The target is a STAS domain-containing protein from Neisseriaceae.

Target sequence: MQSEIRDNIVYVAGEVSVQTVNQAALAQFTQQCRQPEIHAVDLSQITRADSACLSLLLTALRQKAQGSLKIHNLPASVRDLAQLYEIEEWITA

Starting nanobody binder, numbered sequentially along the chain: QLQLVESGGGLVQAGGSMRLSCAASRNLGMYLNGWHRQAPGKQRELVAKIFVFLEKLADSVKGRFTISRDNTKNTVYLQMNSLKVEDTAVYYCAAYNILREEEYWGQGTQVTVSS

Backbone model:
């Protein structure tokens, strides 16, 4: 898992899974999302995602005022997991 | 390893209020918390979910119930106002560790609303 800021958007790339979301990756992503100019996370470069990706997105939403962070290019597998947990409206709004 | 214990249930008159508590055996941290209920002869249904400040209430309880979490006490609350007979059920507390795909449930507390 890699995450970088480009043009005030946090881009997440590679595999985002229970195997790749470690403490260092989570801490870096959290710090990037906390910056006041960040209002979007882009997932177009993710190659594989599981429930760890959903957990990552909830962490991002926690860093911002309600409704001030947008999720771009949400993978279908992650949307399905959000539906399973009955929280899809938190990540698609 | 996470243990959840519900309390605060009992008998209440319709139109009344009640607060349920769910005490966790450890810090709830990044857990997704929820309240579910099961009326006699019915399937268990979602009542509310909370993650930090993100909240969801079932349509049937919207405007009447509130979910909250006190991290200093490792406790999740369900405030129930304007209670109706149809709110009669066993209420279950749940905690989900989405990252680890782990799910924990309490034993339930009975809420009975009399007319």
């Amino acid at each position: 898992m890699q995450s970088e800021i480009r043009d005030n958007i946090v881009y997440v790339a590679g595999e985002v899974s229970v195997q790749t979301v470690n403490q260092a990756a989570l801490a870096q992503f959290t710090q990037q999302c906390r910056q006041p100019e960040i209002h979007a996370v882009d997932l177009s470069q993710i190659t594989r995602a599981d429930s760890a990706c959903l957990s990552l997105l909830l962490t991002a939403l926690r860093q911002k005022a309600q409704g001030s962070l947008k999720i771009h290019n949400l993978p279908a597998s992650v949307r399905d997991l959000a539906q399973l947990y009955e929280i899809e409206e938190w990540i698609t709004a | 390893q996470l243990q959840l214990v519900e309390s605060g249930g009992g008998l209440v008159q319709a139109g009344g209020s009640m607060r349920l508590s769910c005490a966790a055996s450890r810090n709830l941290g990044m857990y997704l918390n929820g309240w579910h209920r099961q009326a006699p002869g019915k399937q268990r249904e979602l009542v509310a979910k909370i993650f930090v400040f993100l909240e969801k209430l079932a349509d049937s309880v919207k405007g009447r119930f509130t979910i909250s979490r006190d991290n200093t006490k490792n406790t999740v609350y369900l405030q129930m106002n304007s209670l109706k007979v149809e709110d009669t059920a066993v209420y279950y507390c749940a905690a989900y560790n989405i990252l680890r795909e782990e799910e924990y449930w309490g034993q339930g507390t009975q809420v009975t609303v009399s007319s």

Every structure and outcome here is computed, so a prediction rather than an assay decides how each mutant fares.

What does L99→I, in the binder's CDR3, do to binding?

Prediction: The mutant is predicted to bind worse. L99 rests against target A52, whereas the isoleucine mutant has no reliably modelled position on the target. The two side chains are equal in size, so branching closer to the backbone may be what fits poorly. The starting design remains the parent sequence, the one on which new mutants are built and against which they are judged.

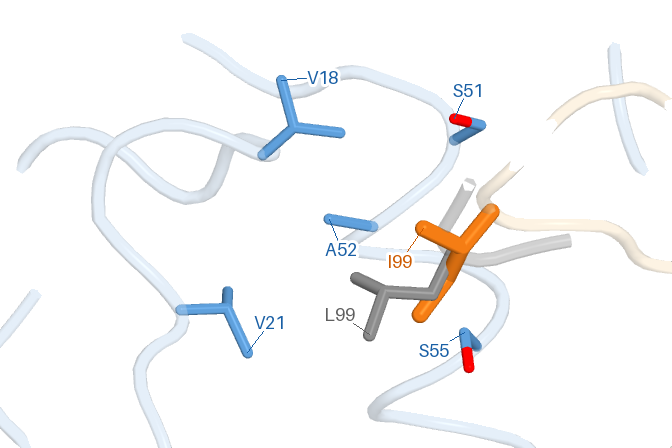
L99→I near target S51, A52 and S55, with the old side chain in gray, the new one in orange and target residues in blue. Each close-up shows one of several predicted models, with close polar atoms joined by dashes; a bond that most other predictions lack is treated as absent in the text.

How does a larger aromatic ring in CDR2, F51→W, fare?

Prediction: Predicted affinity decreases. Binder F51 lies against target L58 and W90. Tryptophan keeps both and also reaches target R62, but binder K56 loses its packing against W90. The extra bulk may disturb a neighbour, so a new contact need not be a net gain.

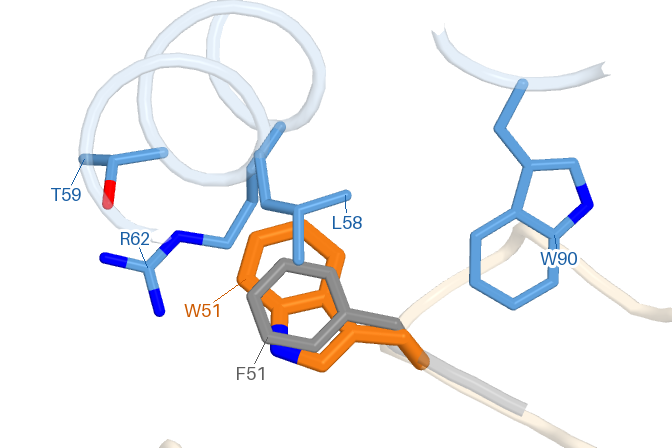
F51→W beside target L58, T59, R62 and W90.

What if CDR2 takes a small polar residue through L54→S?

Prediction: This substitution is predicted to impair binding severely. Binder L54 meets the hydrophobic side chains of target L61 and W90. With serine the complex cannot be modelled confidently, plausibly because so short and polar a side chain leaves that surface uncovered.

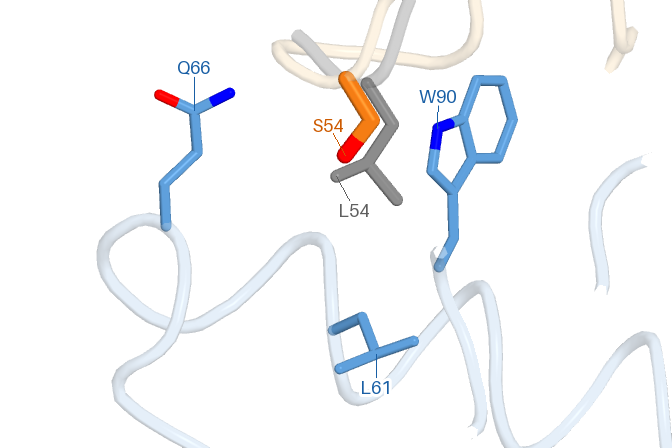
L54→S with target L61, Q66 and W90.

In CDR1, what is the effect of L32→W?

Prediction: Predicted affinity decreases sharply. Binder L32 nestles among target Y85, I87 and W90, a cluster of aromatic and aliphatic side chains. Tryptophan may be too large for this space, although the mutant's placement is too uncertain to show a specific clash.

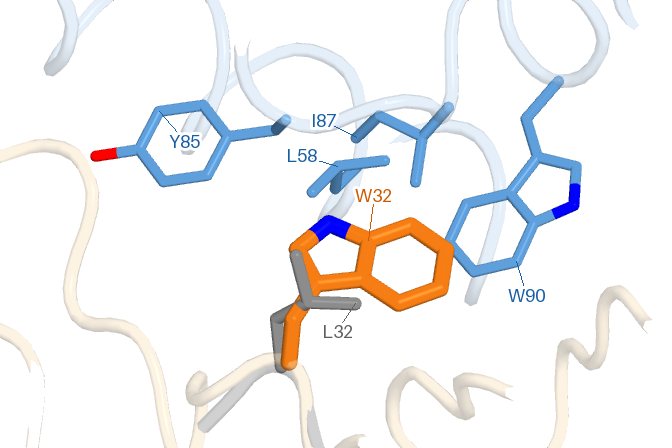
L32→W laid onto the parent sequence's pose, with target L58, Y85, I87 and W90.

Does exchanging an acid for a shorter amide in CDR3, E101→N, matter?

Prediction: The mutant is predicted to bind far worse. Binder E101 touches target S51 and forms a hydrogen bond with it. No dependable binding mode emerges with asparagine, which may lack the reach or the charge to sustain that bond.

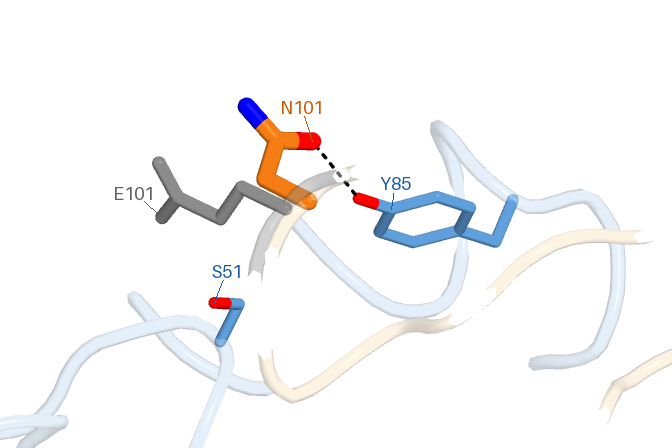
E101→N near target S51 and Y85.

What follows from F51→L, which makes this CDR2 position aliphatic?

Prediction: Predicted affinity decreases greatly. The binder's phenylalanine covers target L58 and W90, while the leucine mutant cannot be placed with confidence. Taken with the tryptophan result, this suggests that the site favors an aromatic ring of phenylalanine's size.

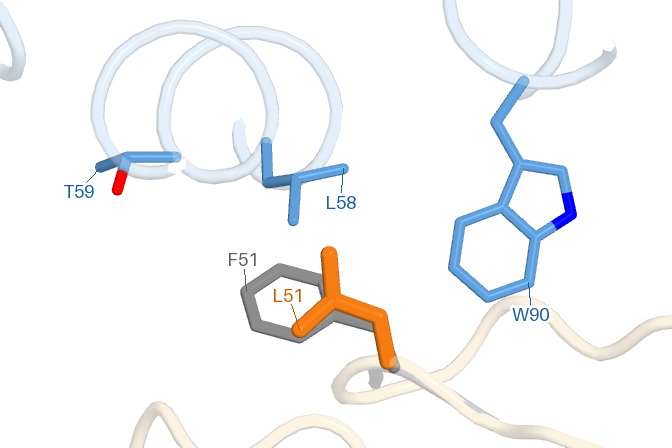
F51→L superimposed on the parent sequence's pose, with target L58, T59 and W90.

How does the interface respond to I98→Q in CDR3?

Prediction: Glutamine is predicted to impair binding greatly. Binder I98 sits against target S51, L54 and Y85, and makes a backbone hydrogen bond to S51. The mutant's contacts are uncertain, but a polar amide is probably a poor replacement for hydrocarbon beside leucine and a tyrosine ring.

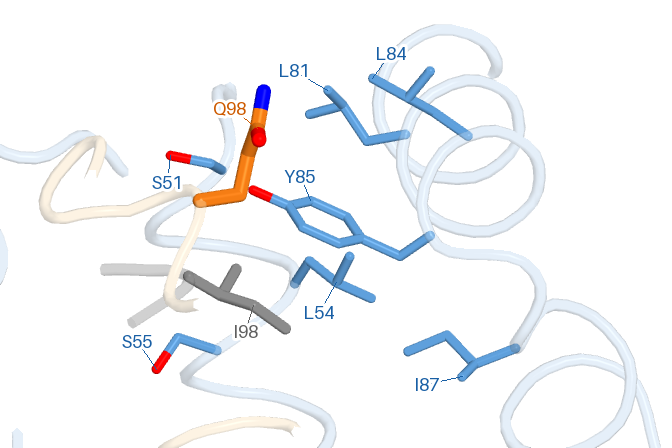
I98→Q laid onto the parent sequence's pose, among target residues including S51, L54, S55 and Y85.

What does phenylalanine do in CDR1, as L32→F?

Prediction: This mutant is predicted to bind much worse. Leucine's packing against target Y85, I87 and W90 gives way to an ill-defined complex. Phenylalanine is smaller than tryptophan, yet its rigid, flat ring may still be a poor shape for the site.

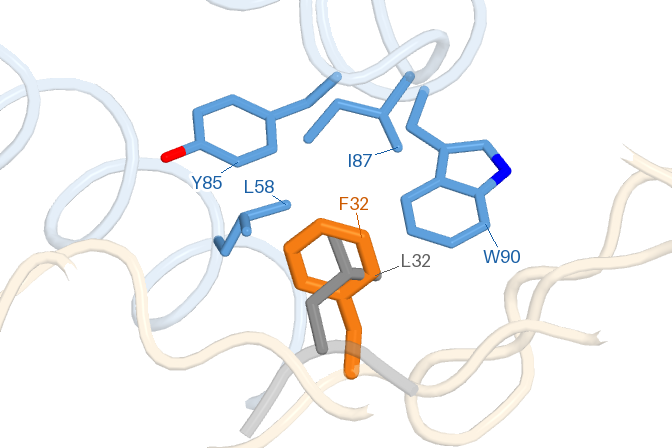
L32→F beside target L58, Y85, I87 and W90.

What happens when F53→R brings a positive charge to CDR2?

Prediction: Predicted affinity increases. Binder F53 leans on target R62 and Q66, whereas arginine forms hydrogen bonds to the backbone of target R62 and K64. A target helix ends here, and the carbonyls exposed at a helix end are natural partners for arginine, which may explain the gain. F53→R is carried forward into the parent sequence.

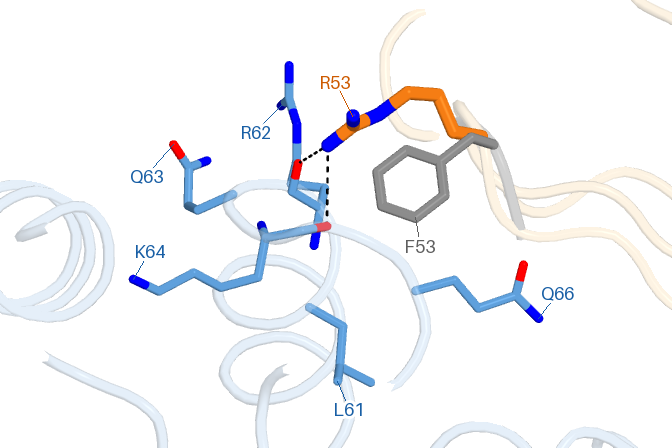
F53→R with target L61, R62, Q63, K64 and Q66.

With R53 in place, how does L32→N in CDR1 fare?

Prediction: It is predicted to impair binding severely. Binder L32 contacts target Y85, I87 and W90, and no trustworthy arrangement is found with asparagine. Because asparagine resembles leucine in outline but is polar, the position appears to need hydrophobicity as well as shape.

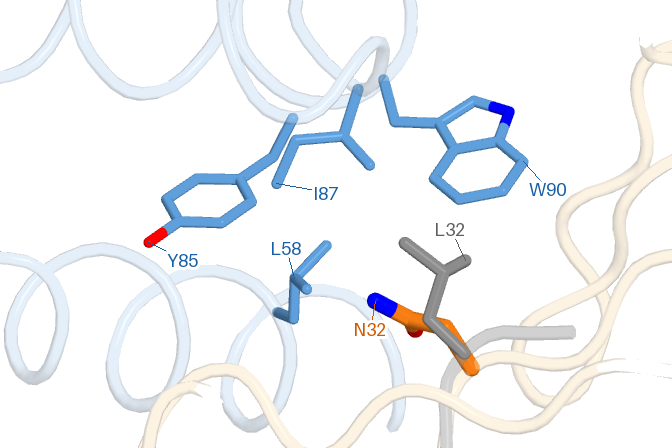
L32→N near target L58, Y85, I87 and W90.

What comes of an aromatic ring at another CDR2 position, L54→F?

Prediction: Predicted affinity decreases steeply. The binder's leucine fits against target L61 and W90, while the mutant's position on the target is unresolved. Since serine also fares badly, the site seems to require a nonpolar side chain of a particular size.

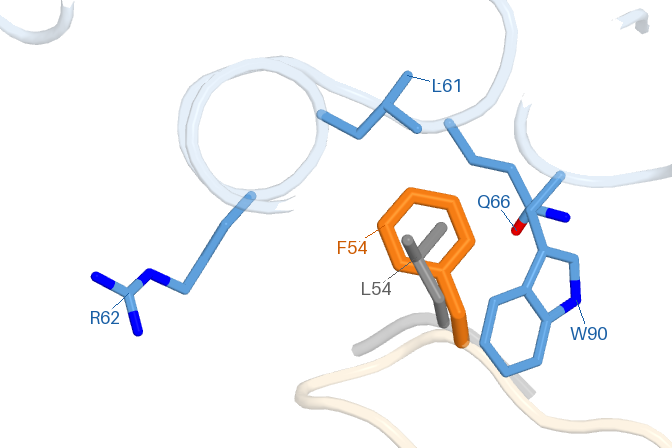
L54→F beside target L61, R62, Q66 and W90.

And what does the same ring do nearby in CDR2, as V52→F?

Prediction: The mutant is predicted to bind better. In the parent sequence, binder V52 only grazes target R62, but phenylalanine packs against it. The larger side chain probably closes a gap, and an aromatic face suits arginine's long chain and flat charged group. V52→F joins F53→R in the parent sequence.

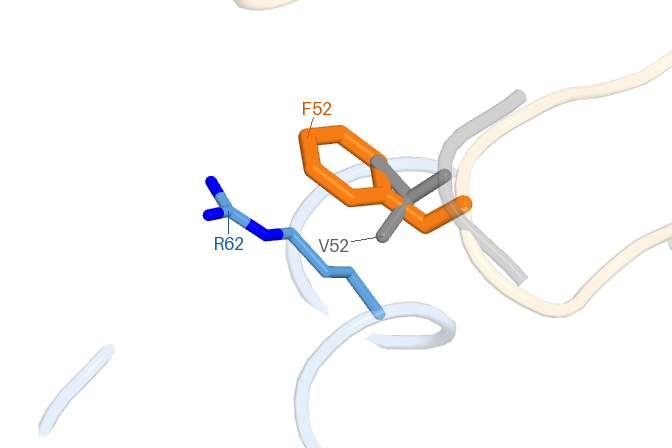
V52→F next to target R62.

How does L54→F behave now that CDR2 contains F52?

Prediction: It is again predicted to bind far worse. This time the complex is well enough defined to show binder F54 touching target L61 and W90, as leucine does. Around it, binder R53 shifts a backbone hydrogen bond from target R62 to L61 and picks up Q66, binder M30 gains target T59, and binder K56 loses its packing on target W90. The ring seems to be accommodated only by rearranging its neighbours.

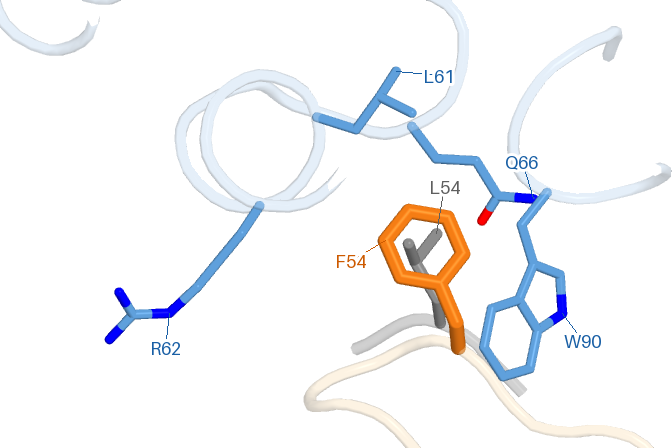
L54→F in the binder carrying F52, with target L61, R62, Q66 and W90.

Does reversing a charge in CDR3, E103→K, change anything?

Prediction: Predicted affinity decreases. Neither glutamate nor lysine at this binder position keeps a consistent contact with the target, so the contacts do not explain the result.

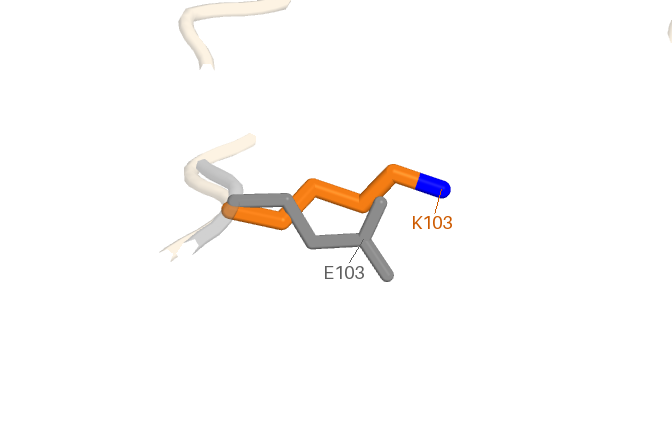
E103→K, with no target residue close enough to be drawn.

What about the same reversal elsewhere in CDR3, E101→K?

Prediction: The substitution is predicted to impair binding. Lysine still touches target S51 but lacks the hydrogen bond that binder E101 makes. Together with the asparagine result, this points to a preference for a hydrogen-bond acceptor with glutamate's reach.

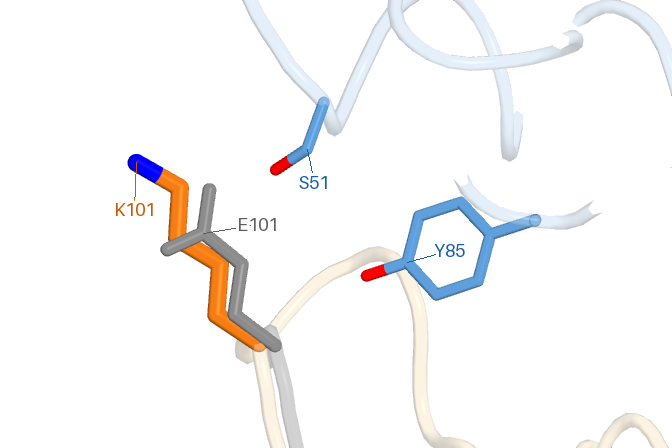
E101→K near target S51 and Y85.

What is the effect of shortening an acidic side chain in CDR2 with E55→D?

Prediction: Predicted affinity is essentially unchanged. Both binder residues make a backbone hydrogen bond to target W90, which probably explains why side-chain length matters little. The parent sequence keeps E55.

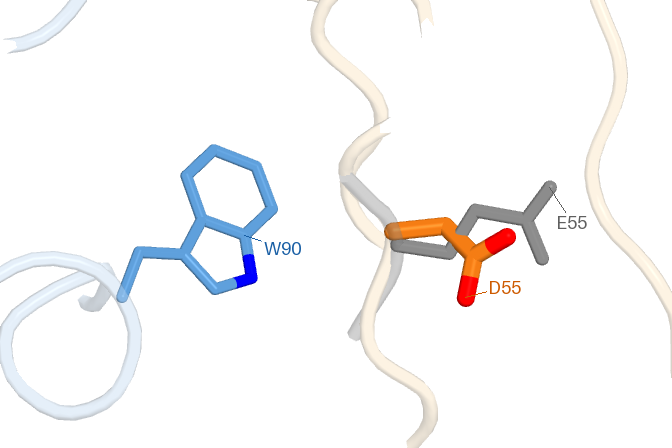
E55→D beside target W90.

How does a charged residue fare in CDR1, with L32→R?

Prediction: The mutant is predicted to bind far worse. Leucine tucks against target Y85, I87 and W90, but arginine yields no convincing complex, even with the acidic target E86 nearby. Burying a long, charged side chain here is likely to be costly, in keeping with the apparent need for a compact hydrophobic one.

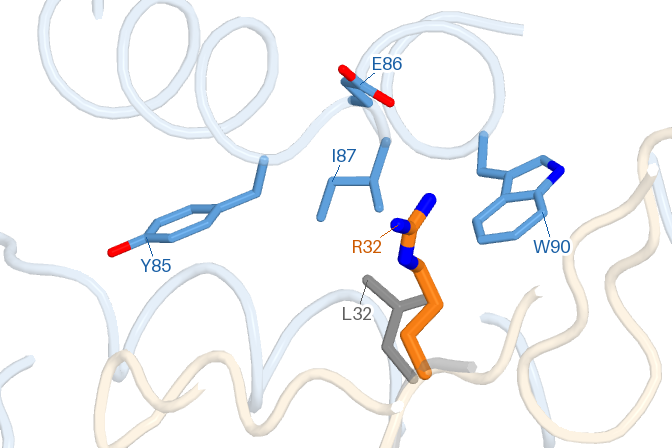
L32→R with target Y85, E86, I87 and W90.

What does M30→W, also in CDR1, do?

Prediction: Predicted affinity decreases sharply. Binder M30 lies against target R62 in the parent sequence, while tryptophan contacts target T59 instead. Flexible methionine may follow the surface of this helix in a way that a rigid double ring cannot, though the exchange alone hardly accounts for so large a loss.

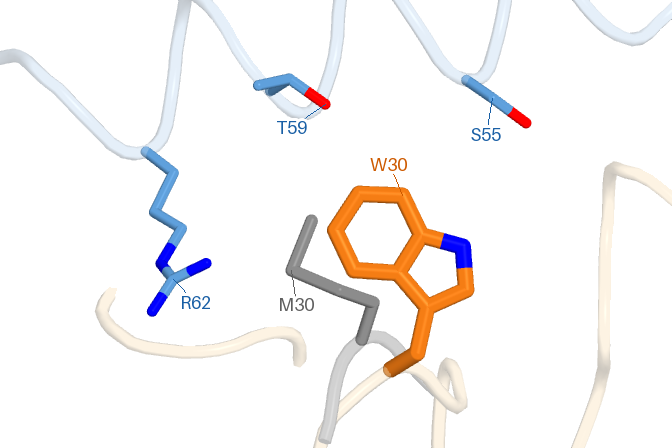
M30→W near target S55, T59 and R62.

What results from trimming a CDR2 lysine with K56→S?

Prediction: Serine is predicted to impair binding. Binder K56 forms a salt bridge with target E89, donates a hydrogen bond to the backbone of target E86 and packs along E89 and W90. Serine hydrogen-bonds to E89 and W90 and still touches W90, but gives up the salt bridge and the bond to E86. Elsewhere, binder K49 gains contact with target E86, and binder E55 loses its backbone bond to target W90. The new interactions apparently do not make up for lysine's reach and charge.

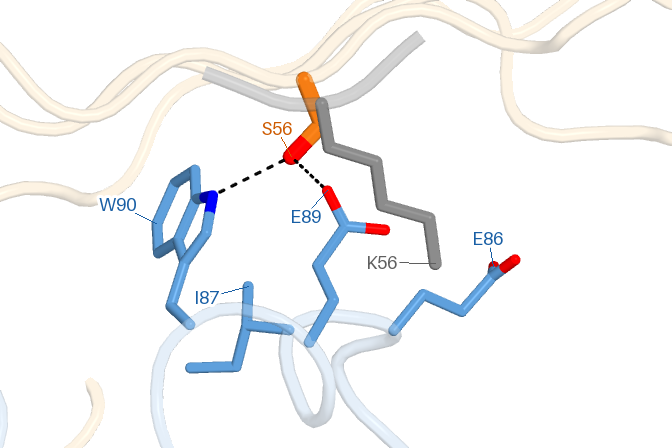
K56→S with target E86, I87, E89 and W90.

The best design overall carries V52→F/F53→R. It is predicted to bind far better than the starting design, with moderate confidence in the modelled interface.

Final sequence: QLQLVESGGGLVQAGGSMRLSCAASRNLGMYLNGWHRQAPGKQRELVAKIFFRLEKLADSVKGRFTISRDNTKNTVYLQMNSLKVEDTAVYYCAAYNILREEEYWGQGTQVTVSS

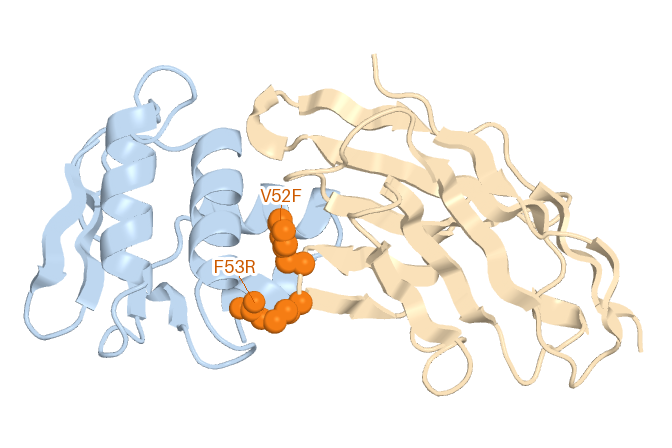
The whole final complex, with the target in pale blue, the binder in pale orange and the V52→F/F53→R side chains as orange spheres.

For this target, the predictions favor a closely fitted hydrophobic centre around target W90. Binder L32 meets it along with target Y85 and I87, binder F51 along with target L58, and binder L54 along with target L61. Leucine is preferred at binder positions 32 and 54 and phenylalanine at 51, over every alternative tried. In CDR3, binder I98 extends the nonpolar contact to target L54 and Y85, and binder L99 covers target A52.

Near the end of the target helix bearing R62, the predictions favor an aromatic ring at binder position 52 to pack against that arginine, an arginine at 53 to bond with the target backbone, and methionine over tryptophan at 30. Elsewhere they favor long charged side chains with specific partners: binder K56 for target E89 and the E86 backbone, and binder E101 for target S51. Binder position 55, which bonds through its backbone, accepts either acid. Binder L46, K49 and Y96 also contact the target at Y85 or E86, but their preferences are untested.

The substitutions to avoid, going by predicted affinity, are polar residues at binder positions 32, 54 and 98, aromatic bulk at 30, 32 and 54, a change of size at 51, isoleucine at 99, shortened side chains at 56 and 101, and charge reversal at 101 or 103.